Designing a nanobody against a YcfA family protein

A tyrosine on a strand of this bacterial YcfA family protein sits between a helix and a loop, and the nanobody we start from gathers hydrophobic side chains around it. Nobody has made or assayed these binders: every structure and binding effect is a prediction.

Here is the target: MFLAKYVTLSVTEIPPVQRSGSMKVREVINRLETDGWYLARTKGSHRQFKHPDKTGTVTVSGKPNVDVPIGTLKNIWRQAQLEEE

Here is the starting nanobody: QVQLVESGGGLVQAGGSLRLSCAASGSLSNLIYMGWYRQAPGKQRELVAVIFSDGKTVYADSVEGRSTISSDNAKNTVYLQLSSLKPEDTAVYYCNANLPSPVLPGDTDKYWGQGTQVTVSS

In silico complex, binder last:
């Protein structure tokens, strides 16, 4: 039954967003870019992302190898419309 | 790895045109997006234009109608054509490329050139 198998695989084709505080800045940026967010503006470690098909901006700050605090991470996912509960 | 080298910058009169080139050493075949950015002293580095792997383009409002981003796959090069140049376009222009990591699923590799100066005189 190929259709049932593909339906199951479709649920897992998009990596789930991280809900823990153990994601690095780099990993957060990579997840945004996989969804189609592109870098629109940067100064130092402050980065604003935009999406061609979504409204608003997403801001990600910090050095690439620094952990993102959980509260900040949840706000990023909300802004990016990638929140899973 | 990909290395990016910008060229085509220089001094140009207001109302003039320039074509910036970004030559890549390495394959861009899995490109997520590539972009041109600019930064004037004391300001944020900001988008000028983006081209996605499917050919979709996005332009900053400040250059829309005066710029074209394009690619030449045979030369492994991305171009930014700027026309009707204004003194406000004076900045260092940077090329950026974003590709998926071949080793880490969901990860991306990011590359920046060293920049090319554009100076627009009135």
């Amino acid at each position: 039954m190929f259709l049932a198998k593909y339906v199951t695989l479709s649920v897992t084709e998009i990596p789930p967003v991280q809900r823990s505080g153990s994601m690095k800045v780099r990993e957060v940026i990579n997840r945004l870019e996989t969804d189609g967010w592109y870098l629109a503006r940067t100064k130092g470690s402050h980065r604003q992302f935009k999406h061609p098909d979504k409204t608003g901006t997403v801001t990600v700050s910090g050095k690439p190898n620094v952990d993102v605090p959980i509260g900040t991470l949840k706000n990023i996912w909300r802004q990016a419309q990638l929140e899973e509960e | 790895q990909v290395q990016l080298v910008e060229s085509g910058g220089g001094l140009v009169q207001a109302g003039g045109s320039l074509r910036l080139s970004c030559a890549a050493s390495g394959s861009l075949s899995n490109l997520i997006y590539m972009g041109w950015y600019r930064q004037a002293p004391g300001k944020q580095r900001e988008l000028v234009a983006v081209i996605f792997s499917d050919g979709k383009t996005v332009y900053a409002d400040s250059v829309e109608g005066r710029s074209t981003i394009s690619s030449d796959n045979a030369k492994n090069t991305v171009y930014l054509q700027l026309s009707s140049l204004k003194p406000e376009d004076t900045a260092v222009y940077y090329c950026n490329a974003n590709l998926p990591s071949p080793v880490l699923p969901g990860d991306t590799d990011k590359y920046w050139g060293q920049g090319t100066q554009v100076t627009v005189s009135s």

Numbering runs sequentially along each chain, not by an antibody scheme. That tyrosine is target Y38, surrounded by binder Y33, L47, V50, F52 and V58. The binder's framework forms backbone hydrogen bonds with target A40 and T42, while CDR3 meets the helix bearing R26, N30 and E33. Each design is compared with the baseline, the best so far, and changes always name binder residues.

We begin in CDR3 with T108V, whose predicted effect is neutral. Threonine hydrogen-bonds to target N30 and E33; valine, similar in shape but without the hydroxyl, only rests against N30. A salt bridge from binder E46 to target R41 also goes. These bonds seem dispensable, but with no gain the baseline stays.

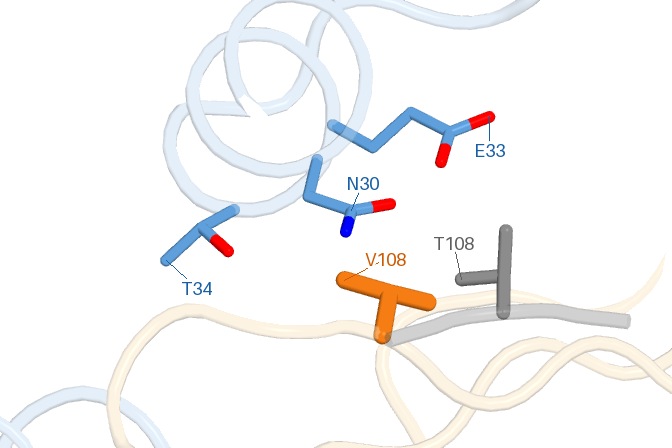
T108V near target N30, E33 and T34, with the old side chain gray, the new one orange and the target's residues blue. Here and below, any dashes link polar atoms that lie close in one sampled model; the description keeps to bonds found in a majority of the models.

V58Q, in CDR2, ranks worse. Valine lies against target Y38, and with glutamine the complex cannot be modelled reliably. A longer, polar side chain probably makes a poor neighbour for that ring.

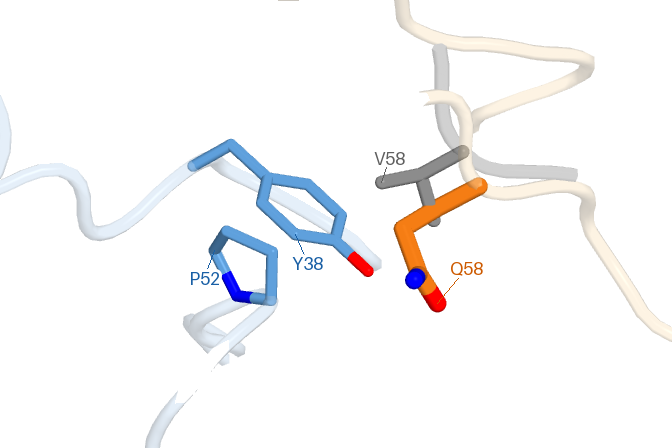
V58Q beside target Y38 and P52.

With V50I, also in CDR2, the ranking holds about level. Isoleucine keeps valine's contact with target Y38, but the binder shifts. Its Y33 loses hydrogen bonds to target E33 and L39, while new contacts form, including binder I32 against target T34. Gains and losses may cancel, and we keep valine.

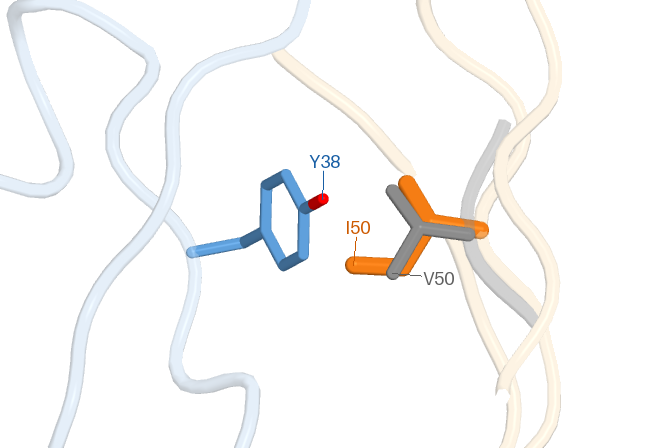
V50I beside target Y38, with the old binder overlaid on the new pose.

F52V is predicted to impair binding. This CDR2 phenylalanine touches both Y38 and P52 of the target, and the valine version finds no dependable placement. Valine is hydrophobic too, so the ring's breadth and reach are probably what is missed.

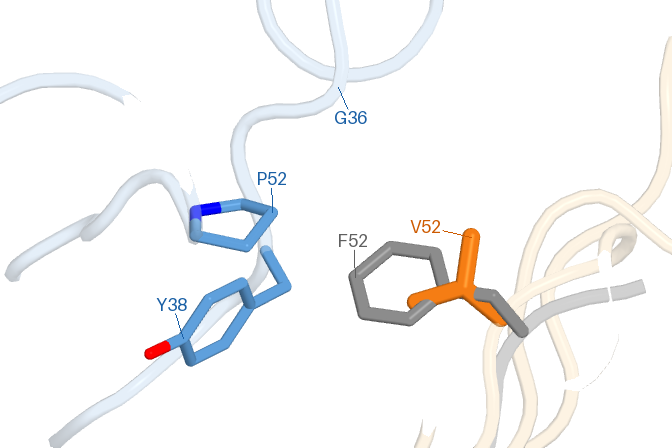
F52V, overlaid on the earlier pose, near target G36, Y38 and P52.

For Y33E, in CDR1, the predicted effect is strongly negative. The binder's tyrosine leans on target E33 and Y38 and hydrogen-bonds to E33 and the L39 backbone. With glutamate, the docking becomes uncertain. Losing the ring is a likely cause, perhaps compounded by placing an acid beside the target's own.

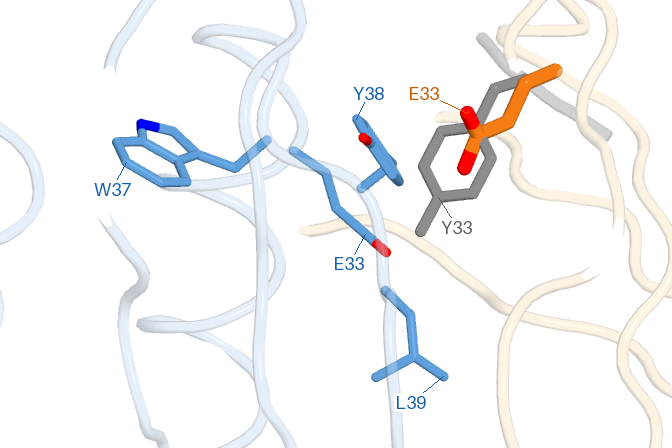
Y33E, overlaid on the earlier pose, near target E33, Y38 and L39.

V58S ranks worse than the baseline. Valine's contact with target Y38 gives way to an unresolved arrangement. Serine is small where glutamine is long, so both may lack the same thing, a compact nonpolar surface against the ring.

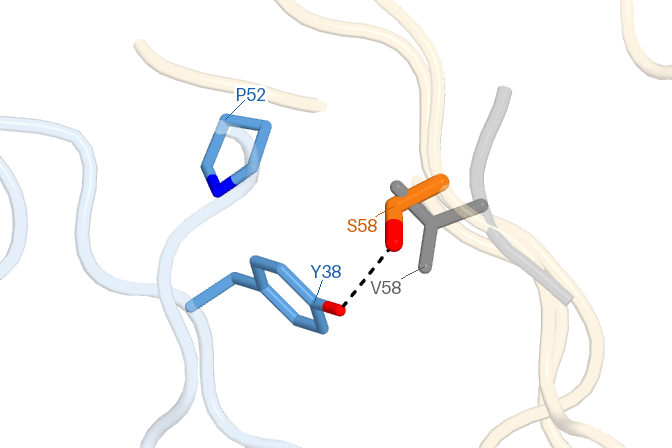
V58S beside target Y38 and P52.

Back in CDR3, D107K has a negative predicted effect. Aspartate forms a salt bridge with target R26 and a hydrogen bond with N30; lysine yields no trustworthy complex. Reversing the charge plausibly turns attraction to the arginine into repulsion.

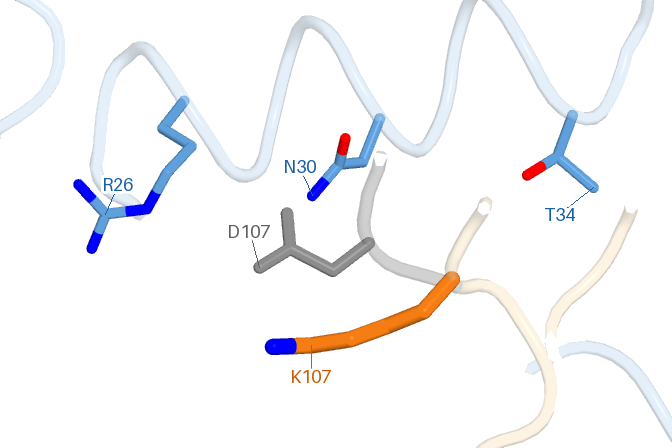
D107K near target R26, N30 and T34.

Y33E+D107E is predicted to impair binding severely. The tyrosine's contacts around target E33 and the aspartate's bridge to R26 give way to a model too uncertain to read. Y33E alone does similar damage, so we learn little about D107E.

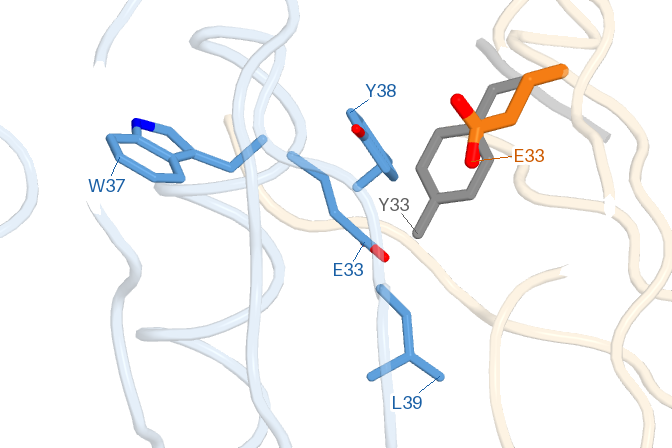
Y33E from the paired changes, overlaid on the earlier pose, near target E33, Y38 and L39.

D107E+K110R leaves the ranking essentially unchanged. Both CDR3 changes preserve charge. Glutamate retains the links to target R26 and N30, though it comes close to the like-charged E27. Arginine keeps lysine's salt bridge to target E33 but not its hydrogen bond to N30, which gains backbone bonds from binder G106 and T108. The longer pair seems tolerated, and our baseline remains the starting design.

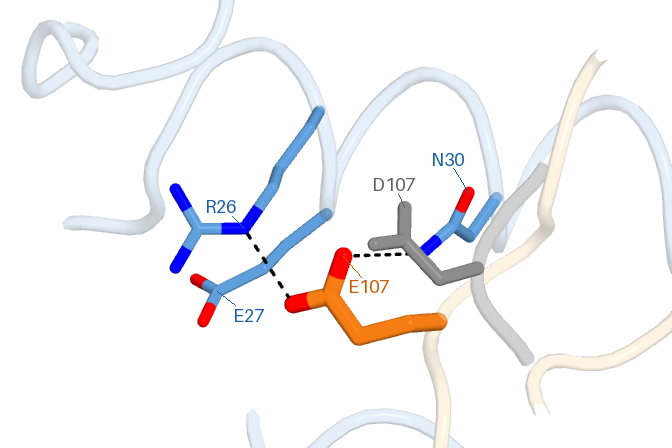
D107E from the paired changes, near target R26, E27 and N30.

K110F is predicted to improve binding greatly. Lysine's polar links to target N30 and E33 disappear, and phenylalanine settles against I29, L39, R47 and F49. The binder shifts, bringing its N98 against target E33 and its D109 into a salt bridge with target R47. Covering this largely hydrophobic patch probably helps, as may the rearrangement. K110F becomes the baseline.

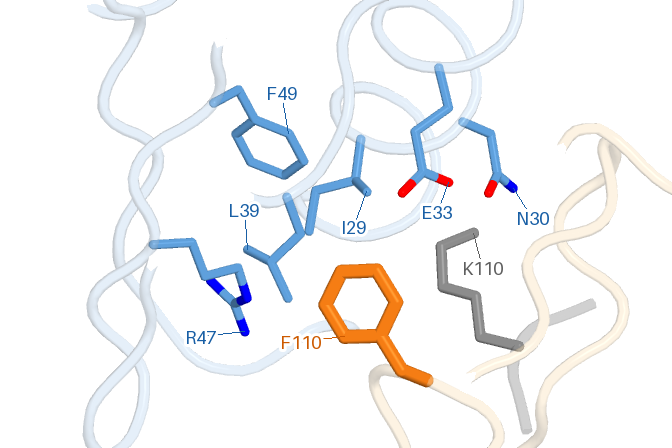
K110F among target I29, N30, E33, L39, R47 and F49.

N98V, in CDR3, ranks far worse. Asparagine sits against target E33, which valine only grazes. The pose moves again: binder D107 regains its bridge to target R26, but D109 loses target R47 and F110 loses F49. Asparagine may help hold the loop in the arrangement that suits phenylalanine.

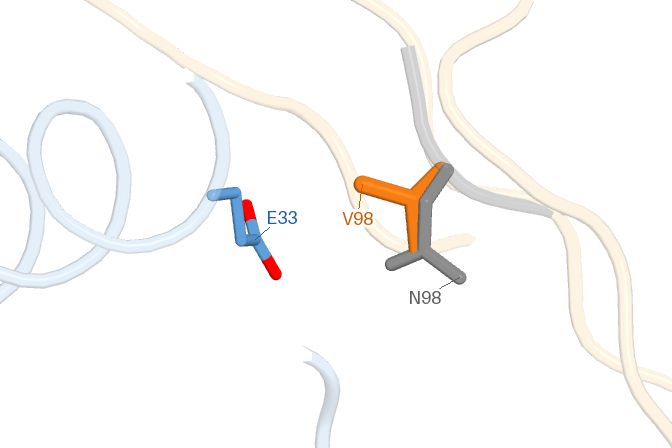
N98V near target E33, with the old binder overlaid on the new pose.

The predicted effect of V58L is sharply negative. Where valine meets target Y38, leucine leaves the binder without a credible position. Greasiness alone is apparently insufficient: taken with glutamine and serine, this suggests a need for valine's short, branched shape as well.

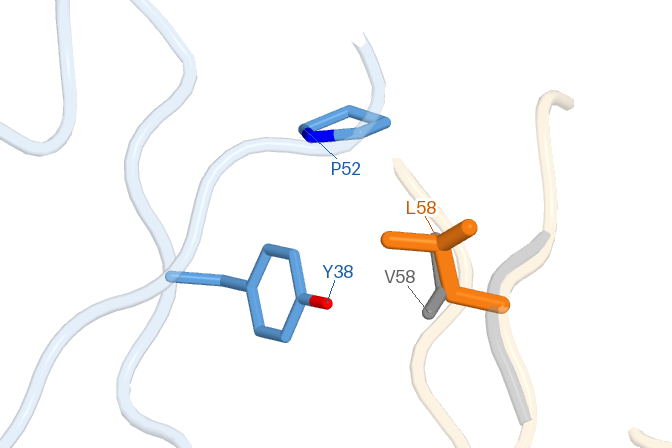
V58L, overlaid on the earlier pose, beside target Y38 and P52.

D107W ranks much worse. In the current baseline, the aspartate lies against target K63 rather than bridging to R26, and tryptophan gives no reliable model. Bulk may contribute, but both tryptophan and lysine remove a negative charge near basic target residues, whereas the tolerated glutamate keeps it.

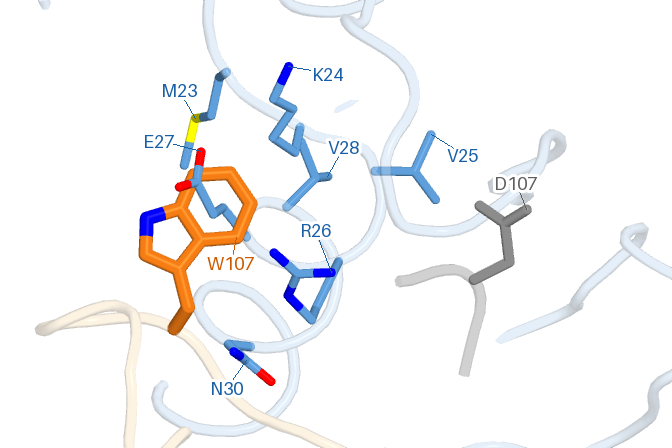
D107W, overlaid on the earlier pose, near target K24, R26, E27 and N30.

Y33S is predicted to impair binding heavily. Serine has a hydroxyl but is too short to stand in for tyrosine against target E33, Y38 and L39, and no convincing complex emerges. Since this change adds no charge, the missing aromatic side chain is the simplest explanation for both it and Y33E.

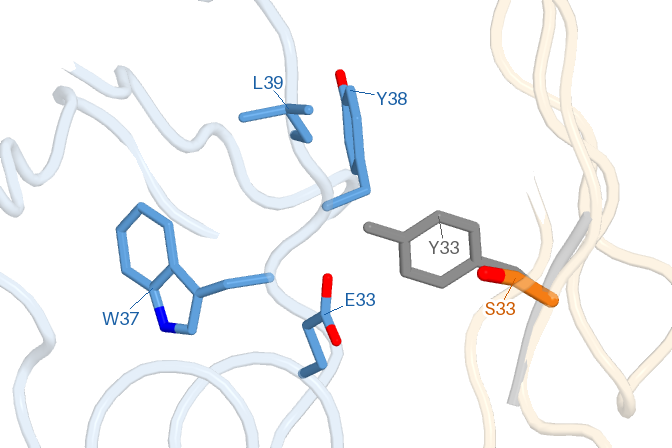
Y33S, overlaid on the earlier pose, near target E33, Y38 and L39.

For T108E, the predicted effect is positive. Threonine by now only brushes target R26 and P64, and glutamate hydrogen-bonds to R26 through its backbone. The binder shifts, its L31 reaching target F2 and L3 and its N73 reaching F2, while its R45 loses packing against target T42. The new carboxylate makes no salt bridge, so the contacts do not clearly explain the gain. We carry T108E forward alongside K110F.

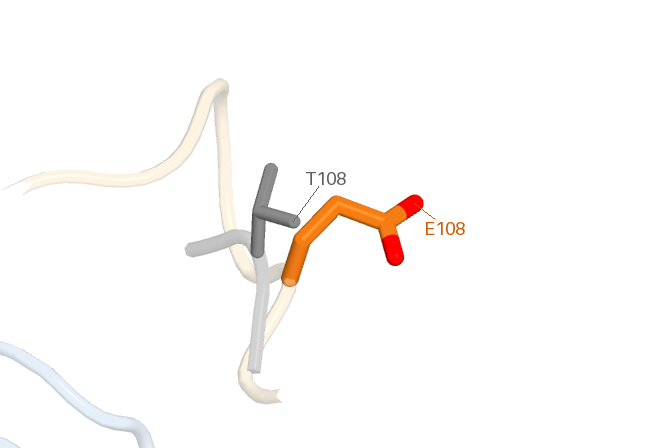
T108E, with the old binder overlaid on the new pose and no target residue close enough to draw.

P100R+F110K ranks better than that baseline. In CDR3, proline skims target N30, and arginine only skims N30 and T34. The restored lysine gives up the hydrophobic patch and recovers its salt bridge to target E33. Binder R45 again nestles against target T42, while binder L31, N98 and D107 lose contacts with target L3, E33 and K63, respectively. Neither change is isolated in this background, so the credit belongs to the pair, and both are kept.

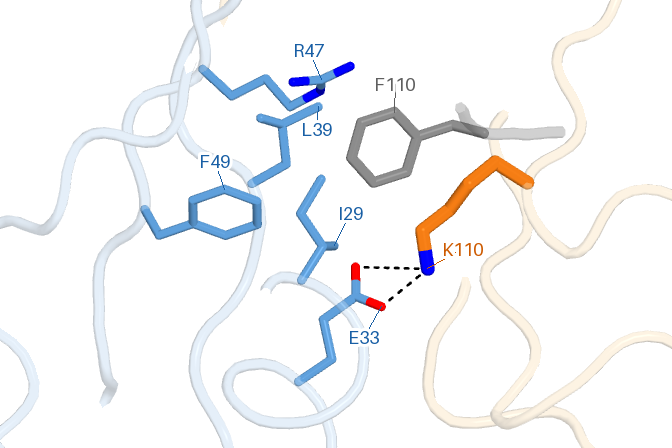
F110K from the paired changes, near target I29, E33, L39, R47 and F49.

That gives us the best design overall: QVQLVESGGGLVQAGGSLRLSCAASGSLSNLIYMGWYRQAPGKQRELVAVIFSDGKTVYADSVEGRSTISSDNAKNTVYLQLSSLKPEDTAVYYCNANLRSPVLPGDEDKYWGQGTQVTVSS

It differs from the start by just P100R+T108E, ranks far better, and has a confidently predicted interface. Curiously, neither new side chain is among its main contacts; they may act through the shape or charge of CDR3.

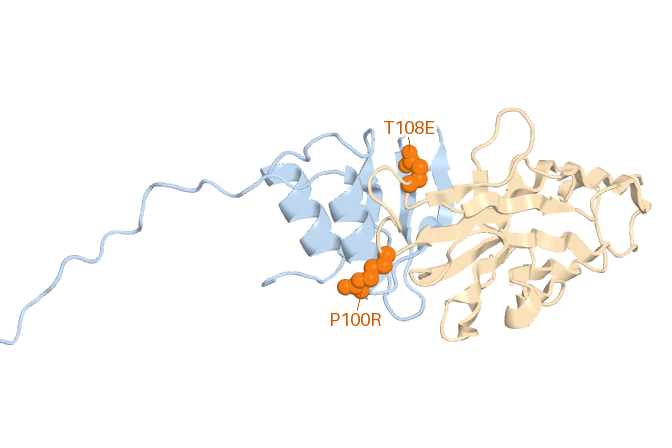
The whole final complex, with the target pale blue, the binder pale orange and the side chains that differ from the start as orange spheres.

So what does this target want? The predictions favor a close-fitting hydrophobic cluster around its Y38: tyrosine at binder position 33, which also reaches target E33 and L39, phenylalanine at 52, valine at 58, and valine or isoleucine at 50. Around that cluster, the best model retains binder Y37 and W112 against target L39, backbone bonds from binder R45 and L47, and salt bridges from binder E46 and K56 to target R41 and D53, though none of these binder positions was varied.

In CDR3, the predictions favor an acid at 107 and the combination of R100, E108 and K110. Position 110 can use lysine to pair with target E33 or phenylalanine to cover the patch around target I29 and F49, seemingly depending on the rest of the loop. They argue against removing the rings at 33 and 52, making 58 polar or larger, putting lysine or tryptophan at 107, and placing valine at 98 when 110 is phenylalanine.